The target is a homing endonuclease LAGLIDADG domain-containing protein from Bryopsidales.

Its sequence: MNKNIKLTSDEMAYIAGFLDGDGCLLAQLVRRKDYRYGYQVRISIYFYQKTKRHWFLLWLKKKLQYGTLRKRKDGMSEYCIVGTQPVQKILTLLYRKLRIKHKLCKLILAIIEDLKDVQTSEDFIKISTQVDKVAYFNDSKKRKITASVVKNFLNSP

Our starting minibinder: HKLTGGEKMEALEQFLKELKEDTAELAMFLRWYIRDIESLIKQIKENPENKEELEQQILQTVKDMVEFTEEFAKEATDELTRILNA

Structure prediction before any mutation:
């Protein structure tokens, strides 16, 4: 569903500051046998708050319109947006206001654009390498599916 | 282990401090909801052919504001209840 997100300049700055401080931008390789190259590039935004401040995430979801809210058992709430289309729409609005995550935002937006034009396994392997860079920005410790895994799968007889 | 009377008083004082901060922030969000409604009323004046759709957006904005405020109140009440029952 195409949704019309309306944010004022001060709302964009506030949300961008919150994403810079208490949020996460992710790109992940997920094994999907039903996908053309056997893997999905999963793109997501997360926002976190203590559950006593869940009302703030409720406001945020109403403004951004996409994604799901969840109260976790550990006293934290999380708001998660998954998908190339909603993430692209939101990051395009926030791009000029992000400071700490500005470069990571550019990388994720580039990955989303490149995914539209994938025609070969080599194209997908190149995108997978850029997904590895997202994990590096996020200092991901337990990442299992890397571009090397995807390359080996696609180059196997 | 139950909280001592002193520990309970410290928790109540911390609760009040955080409530003051959260309430100040809530006021900012409420002003943003009001600004959204003002913008929709201006859009009705500029585009009267869209009046019915824009009026529904005003109604939805107020419903969202009510839901937002209710969640704030619920979380504050739940926290205080935990402290009083500690």
């Amino acid at each position: 569903m195409n949704k019309n997100i309306k944010l004022t300049s001060d709302e964009m700055a506030y949300i961008a500051g919150f994403l810079d401080g208490d949020g996460c931008l992710l790109a992940q390789l997920v094994r999907r046998k039903d996908y053309r190259y056997g893997y999905q590039v999963r793109i997501s935004i997360y926002f976190y708050q203590k559950t006593k401040r869940h009302w703030f995430l409720l406001w945020l979801k109403k403004k951004l319109q996409y994604g799901t809210l969840r109260k976790r058992k550990d006293g934290m709430s999380e708001y998660c947006i998954v998908g190339t289309q909603p993430v692209q729409k939101i990051l395009t609005l926030l791009y000029r206001k992000l400071r700490i995550k500005h470069k990571l935002c550019k990388l994720i937006l580039a990955i989303i654009e490149d995914l539209k034009d994938v025609q070969t396994s080599e194209d997908f392997i190149k995108i997978s390498t850029q997904v590895d860079k997202v994990a590096y920005f996020n200092d991901s410790k337990k990442r299992k599916i890397t571009a090397s895994v995807v390359k080996n799968f696609l180059n196997s007889p | 282990h139950k909280l001592t009377g002193g520990e309970k008083m410290e928790a109540l004082e911390q609760f009040l401090k955080e409530l003051k901060e959260d309430t100040a922030e809530l006021a900012m969000f409420l002003r943003w909801y009001i600004r959204d409604i003002e913008s929709l009323i201006k859009q009705i004046k500029e585009n009267p052919e869209n009046k019915e759709e824009l009026e529904q957006q005003i109604l939805q904005t107020v419903k969202d504001m009510v839901e937002f405020t209710e969640e704030f109140a619920k979380e504050a009440t739940d926290e205080l209840t935990r402290i009083l029952n500690a």

Nobody has measured binding here; every structure and outcome we discuss is a computational prediction.

We begin with F29G and E75D, and this mutant underperforms the starting design badly in silico. The binder's Phe29 lay among target Tyr14, Trp55, Phe56 and Trp59, while its Glu75 formed a salt bridge with target Lys71. The mutant cannot be placed reliably on the target. Glycine probably hollows out that aromatic cluster and loosens the helix, though this pair cannot separate the two effects.

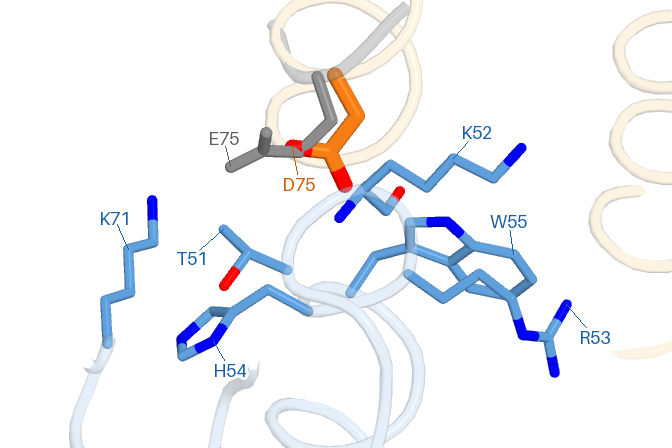
E75D, overlaid on the earlier pose near target Thr51, Lys52 and Lys71, with the old side chain gray, the new one orange and target residues blue. Throughout, dashed lines are the polar contacts of just the one model drawn; the description keeps to bonds found in a majority of the models.

E71Q underperforms too. The binder's Glu71 touched target His54 and Trp55 and paired with the target's Lys71. Neutral glutamine rests against Trp55 and Leu58 instead, so in this background the lost salt bridge or His54 contact may matter.

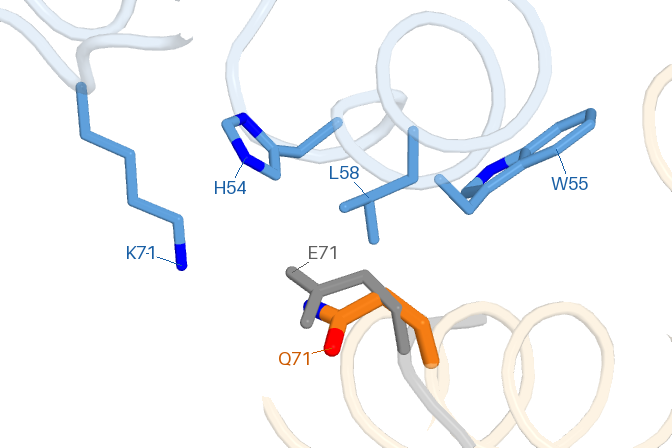
E71Q beside target His54, Trp55, Leu58 and Lys71.

Now take E25T with M28K, in the binder's first helix. This mutant outperforms the start. Thr25 stays against target Trp55 but gives up glutamate's hydrogen bond to Tyr14 and salt bridge to Arg53, while Lys28 leans on target Tyr14 as methionine did. Binder Asp22 and Glu79 gain packing against target Arg53 and Lys52, respectively, perhaps reflecting a closer fit. We cannot credit either substitution alone, and both enter the parent sequence, the best design so far, on which we build.

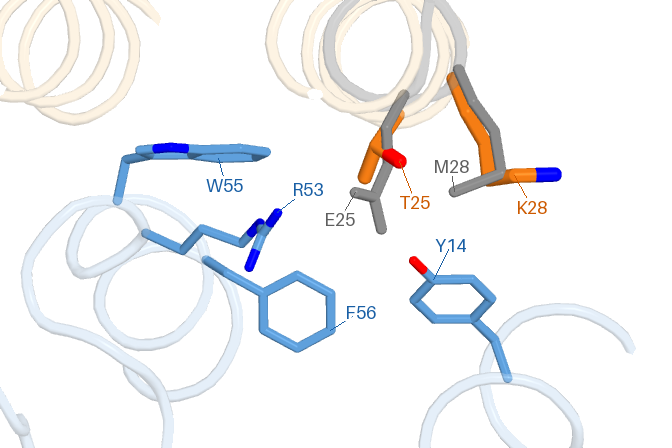
E25T and M28K with target Tyr14, Arg53, Trp55 and Phe56.

Combining E67W and E75Q gives a mutant that underperforms the parent sequence. Binder Trp67 lies along target Leu58 and Lys62 without glutamate's salt bridge. Gln75 exchanges the bridge to target Lys71 for hydrogen bonds to the backbone of His54 and Trp55, and binder Glu71 loses contact with those same residues. The lost charge pairs may outweigh the gains.

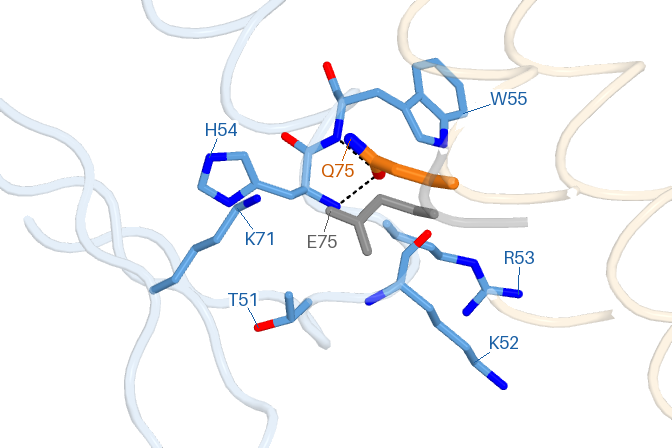
E75Q near target Lys52, His54, Trp55 and Lys71.

With E71T, the design also underperforms in silico. Threonine touches target Trp55 and Leu58 but loses His54 and Lys71, as glutamine did. Binder Glu75 gains backbone hydrogen bonds to target His54 and Trp55 but also releases the target's Lys71, which may add to the cost.

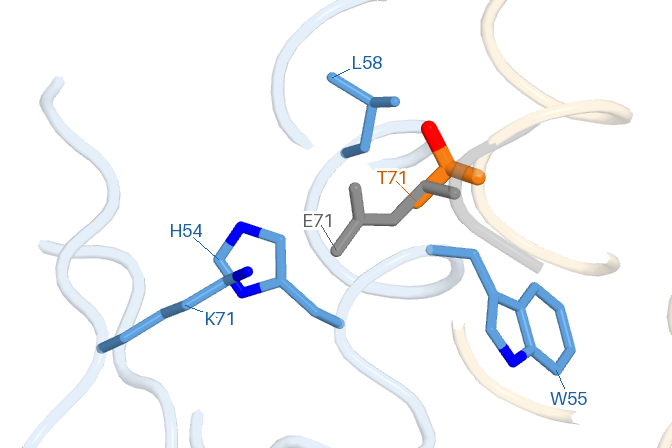
E71T among target His54, Trp55, Leu58 and Lys71.

What about F72I? It performs on a par with the parent sequence and is not kept. Isoleucine meets target Trp55 as phenylalanine did, so, despite some contacts shifting elsewhere, an aromatic ring seems dispensable here.

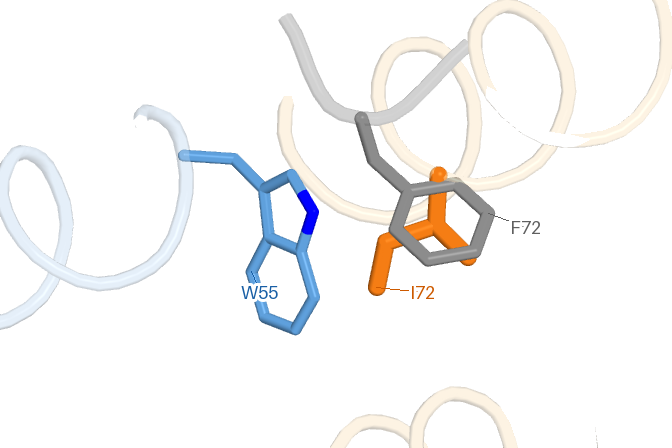
F72I next to target Trp55.

The mutant carrying R35T and E67F underperforms. Binder Arg35 hydrogen-bonded to target Thr8 and formed salt bridges with Asp10 and Glu11; short, neutral threonine makes no lasting contact. Binder Phe67 merely grazes target Leu58 and cannot pair with Lys62. Losing the arginine network is a plausible cause, but it is not isolated.

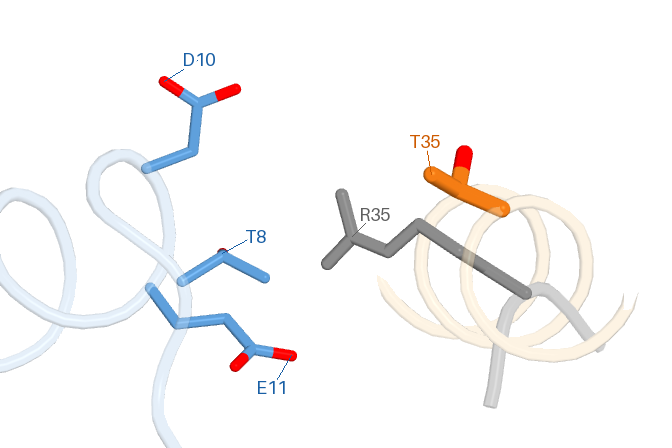
R35T facing target Thr8, Asp10 and Glu11.

Put E71I together with E75D, and the mutant underperforms by a wide margin. Binder Ile71 contacts target Trp55 and Leu58 but loses His54, while Asp75 retains only target Lys52. Neither now pairs with the target's Lys71, so this part of the second helix probably loses much of its anchoring.

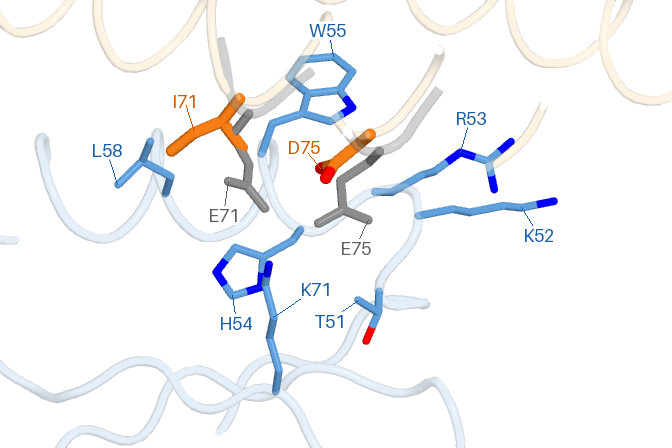
E71I and E75D with target Lys52, His54, Trp55, Leu58 and Lys71.

F72S underperforms the parent sequence. Serine still touches target Trp55, but presumably covers the ring less well than phenylalanine or isoleucine, being small and polar. Farther away, binder Trp32 loses a hydrogen bond to target Asp10, and binder Glu79 leaves target Lys52.

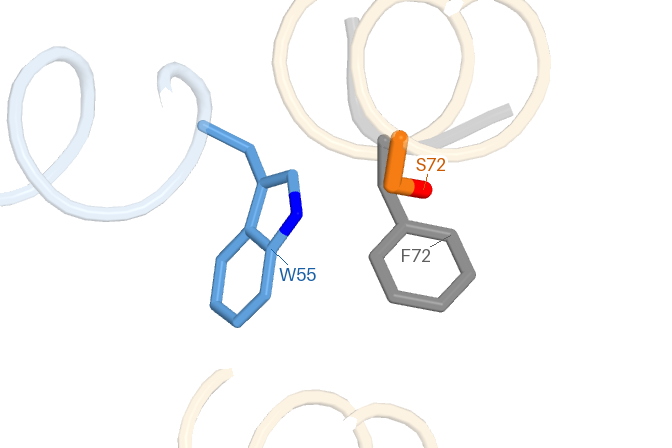
F72S next to target Trp55.

E75K with E79D leaves performance essentially unchanged. Binder Lys75 keeps its contacts with target Thr51 and Lys52, but puts a positive charge beside the target's Lys71. New interactions may compensate: binder Asp79 forms a salt bridge with target Lys52, and binder Thr61 hydrogen-bonds to target Lys62. Neither substitution is retained.

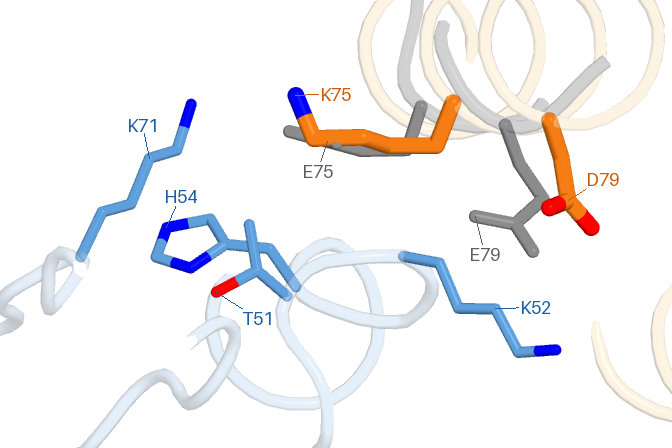
E75K and E79D near target Thr51, Lys52, His54 and Lys71.

L26E plus E67L also comes out level, so the parent sequence stands. Binder position 26 only brushes target Trp55 with either side chain. Leu67 keeps the contact with target Leu58 and drops the salt bridge to Lys62, which binder Thr61 now engages. That bridge appears replaceable.

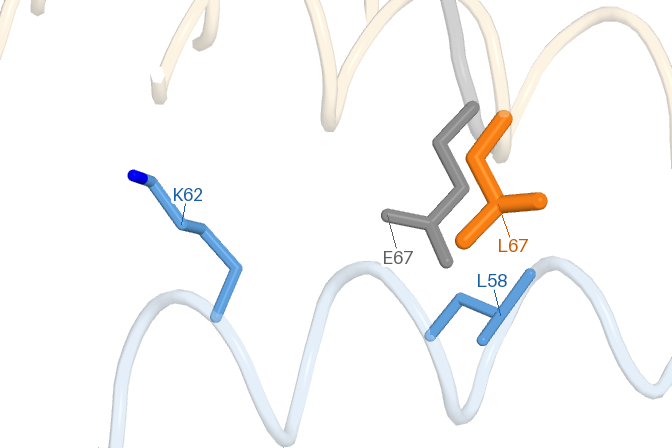
E67L beside target Leu58 and Lys62.

On its own, E75D outperforms the parent sequence in silico and is carried forward. The shorter acid gives up target Thr51 and Lys71, keeps Lys52, settles against Trp55 and hydrogen-bonds to the backbone of His54 and Trp55. These residues begin a target helix, where exposed amides generally welcome a carboxylate. Similar bonds appeared in underperforming mutants, so they probably help only when neighboring contacts survive, such as that of binder position 71 with target His54. This result also points to isoleucine, alone or in combination, as the trouble in the E71I and E75D pair.

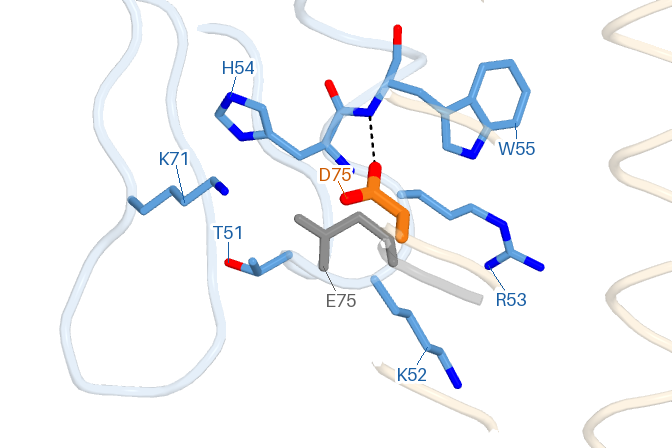
E75D with target Thr51, Lys52, His54, Trp55 and Lys71.

Next come W32Y and F68H, which together underperform severely. Binder Trp32 spanned target Asp10, Glu11, Tyr14 and Trp59, and binder Phe68 sat against target Trp55 and Trp59. The prediction offers no trustworthy arrangement for the mutant, so we can only suspect that smaller, more polar rings serve this aromatic surface poorly.

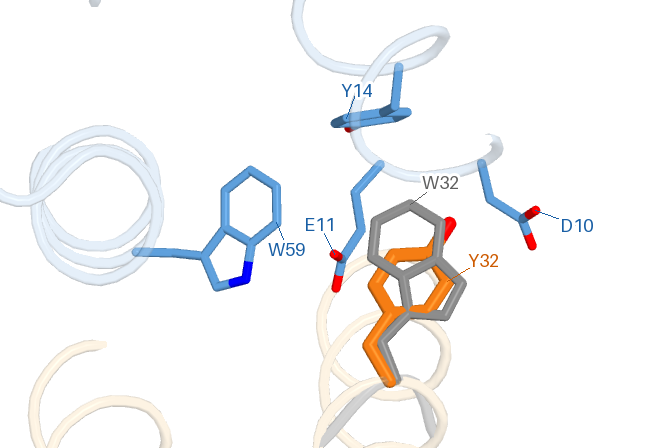
W32Y, overlaid on the earlier pose, with target Asp10, Glu11, Tyr14 and Trp59.

D64N roughly matches the parent sequence and is set aside. Asparagine still rests against target Lys62, although the salt bridge is gone. Binder Glu67 continues to pair with that lysine, which may make a second acid unnecessary.

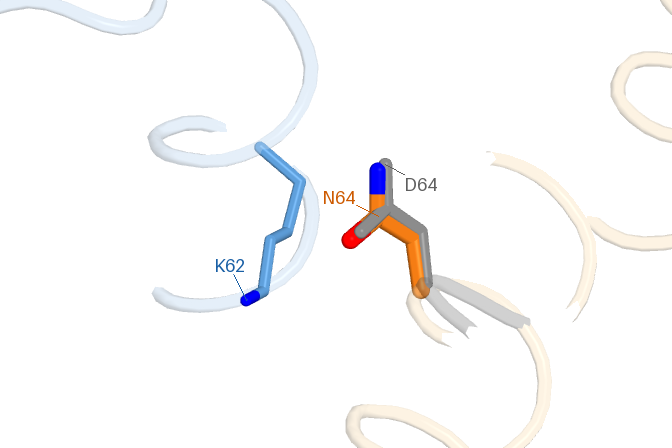
D64N beside target Lys62.

When F68V accompanies E71Q, the mutant outperforms by a large margin, and both substitutions join the parent sequence. Binder Val68 keeps target Trp59 and releases Trp55. Gln71 loses the salt bridge to the target's Lys71 but holds His54, Trp55 and Leu58. In the first helix, binder Leu26 now lies against target Trp55, and binder Glu18 gains a salt bridge to target Arg53. Perhaps the smaller valine lets the helices settle differently. Remember that E71Q alone lost His54 and underperformed in an earlier background; without F68V alone, we cannot divide the credit.

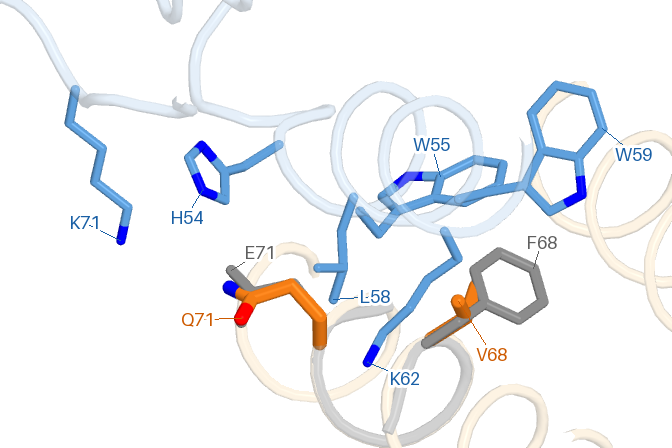
F68V and E71Q among target His54, Trp55, Leu58, Trp59 and Lys71.

F29L makes no appreciable difference in silico and is not adopted. Leucine keeps target Phe56 and Trp59 while losing Tyr14 and Trp55, suggesting that a smaller hydrophobic side chain can suffice here.

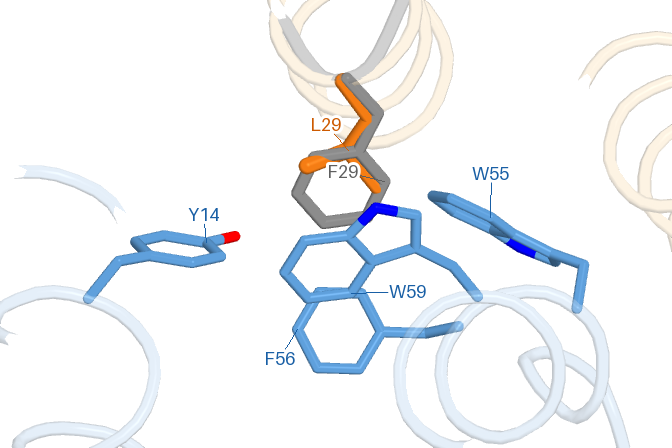
F29L with target Tyr14, Trp55, Phe56 and Trp59.

The best design overall therefore carries E25T, M28K, F68V, E71Q and E75D. It far outperforms the start in silico, with a confidently predicted interface.

Its sequence: HKLTGGEKMEALEQFLKELKEDTATLAKFLRWYIRDIESLIKQIKENPENKEELEQQILQTVKDMVEVTEQFAKDATDELTRILNA

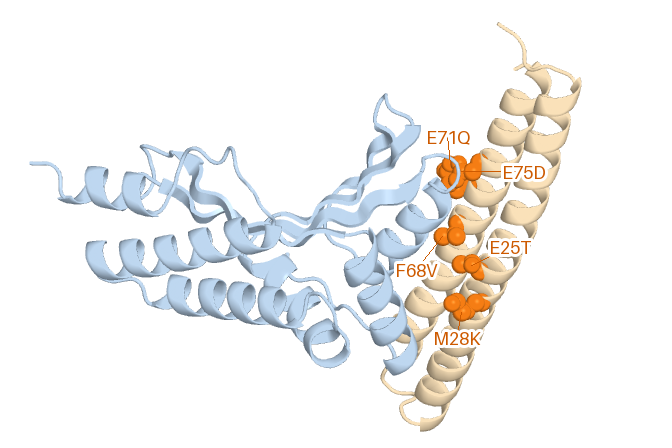
The final complex, with the target pale blue, the binder pale orange and side chains that differ from the start as orange spheres.

So what does this target want? The predictions favor hydrophobic cover for its Tyr14, Trp55, Phe56 and Trp59. The binder supplies that with Trp32, phenylalanine or leucine at 29, phenylalanine or isoleucine at 72, and Val68 in combination with Gln71, with Thr25 and Lys28 alongside. Around this core, they favor binder Arg35 facing target Asp10 and Glu11, and a short acid at binder position 75 meeting the backbone of target His54 and Trp55. Individual salt bridges to target Lys62 appear negotiable.

They disfavor serine at binder position 72, and substitutions at 71 that surrender target His54. Binder Gly29, Thr35, and Tyr32 with His68 also look risky, although each was seen only in a double mutant. Judge substitutions in context, because the same side chain can appear in both a weaker and a stronger predicted binder.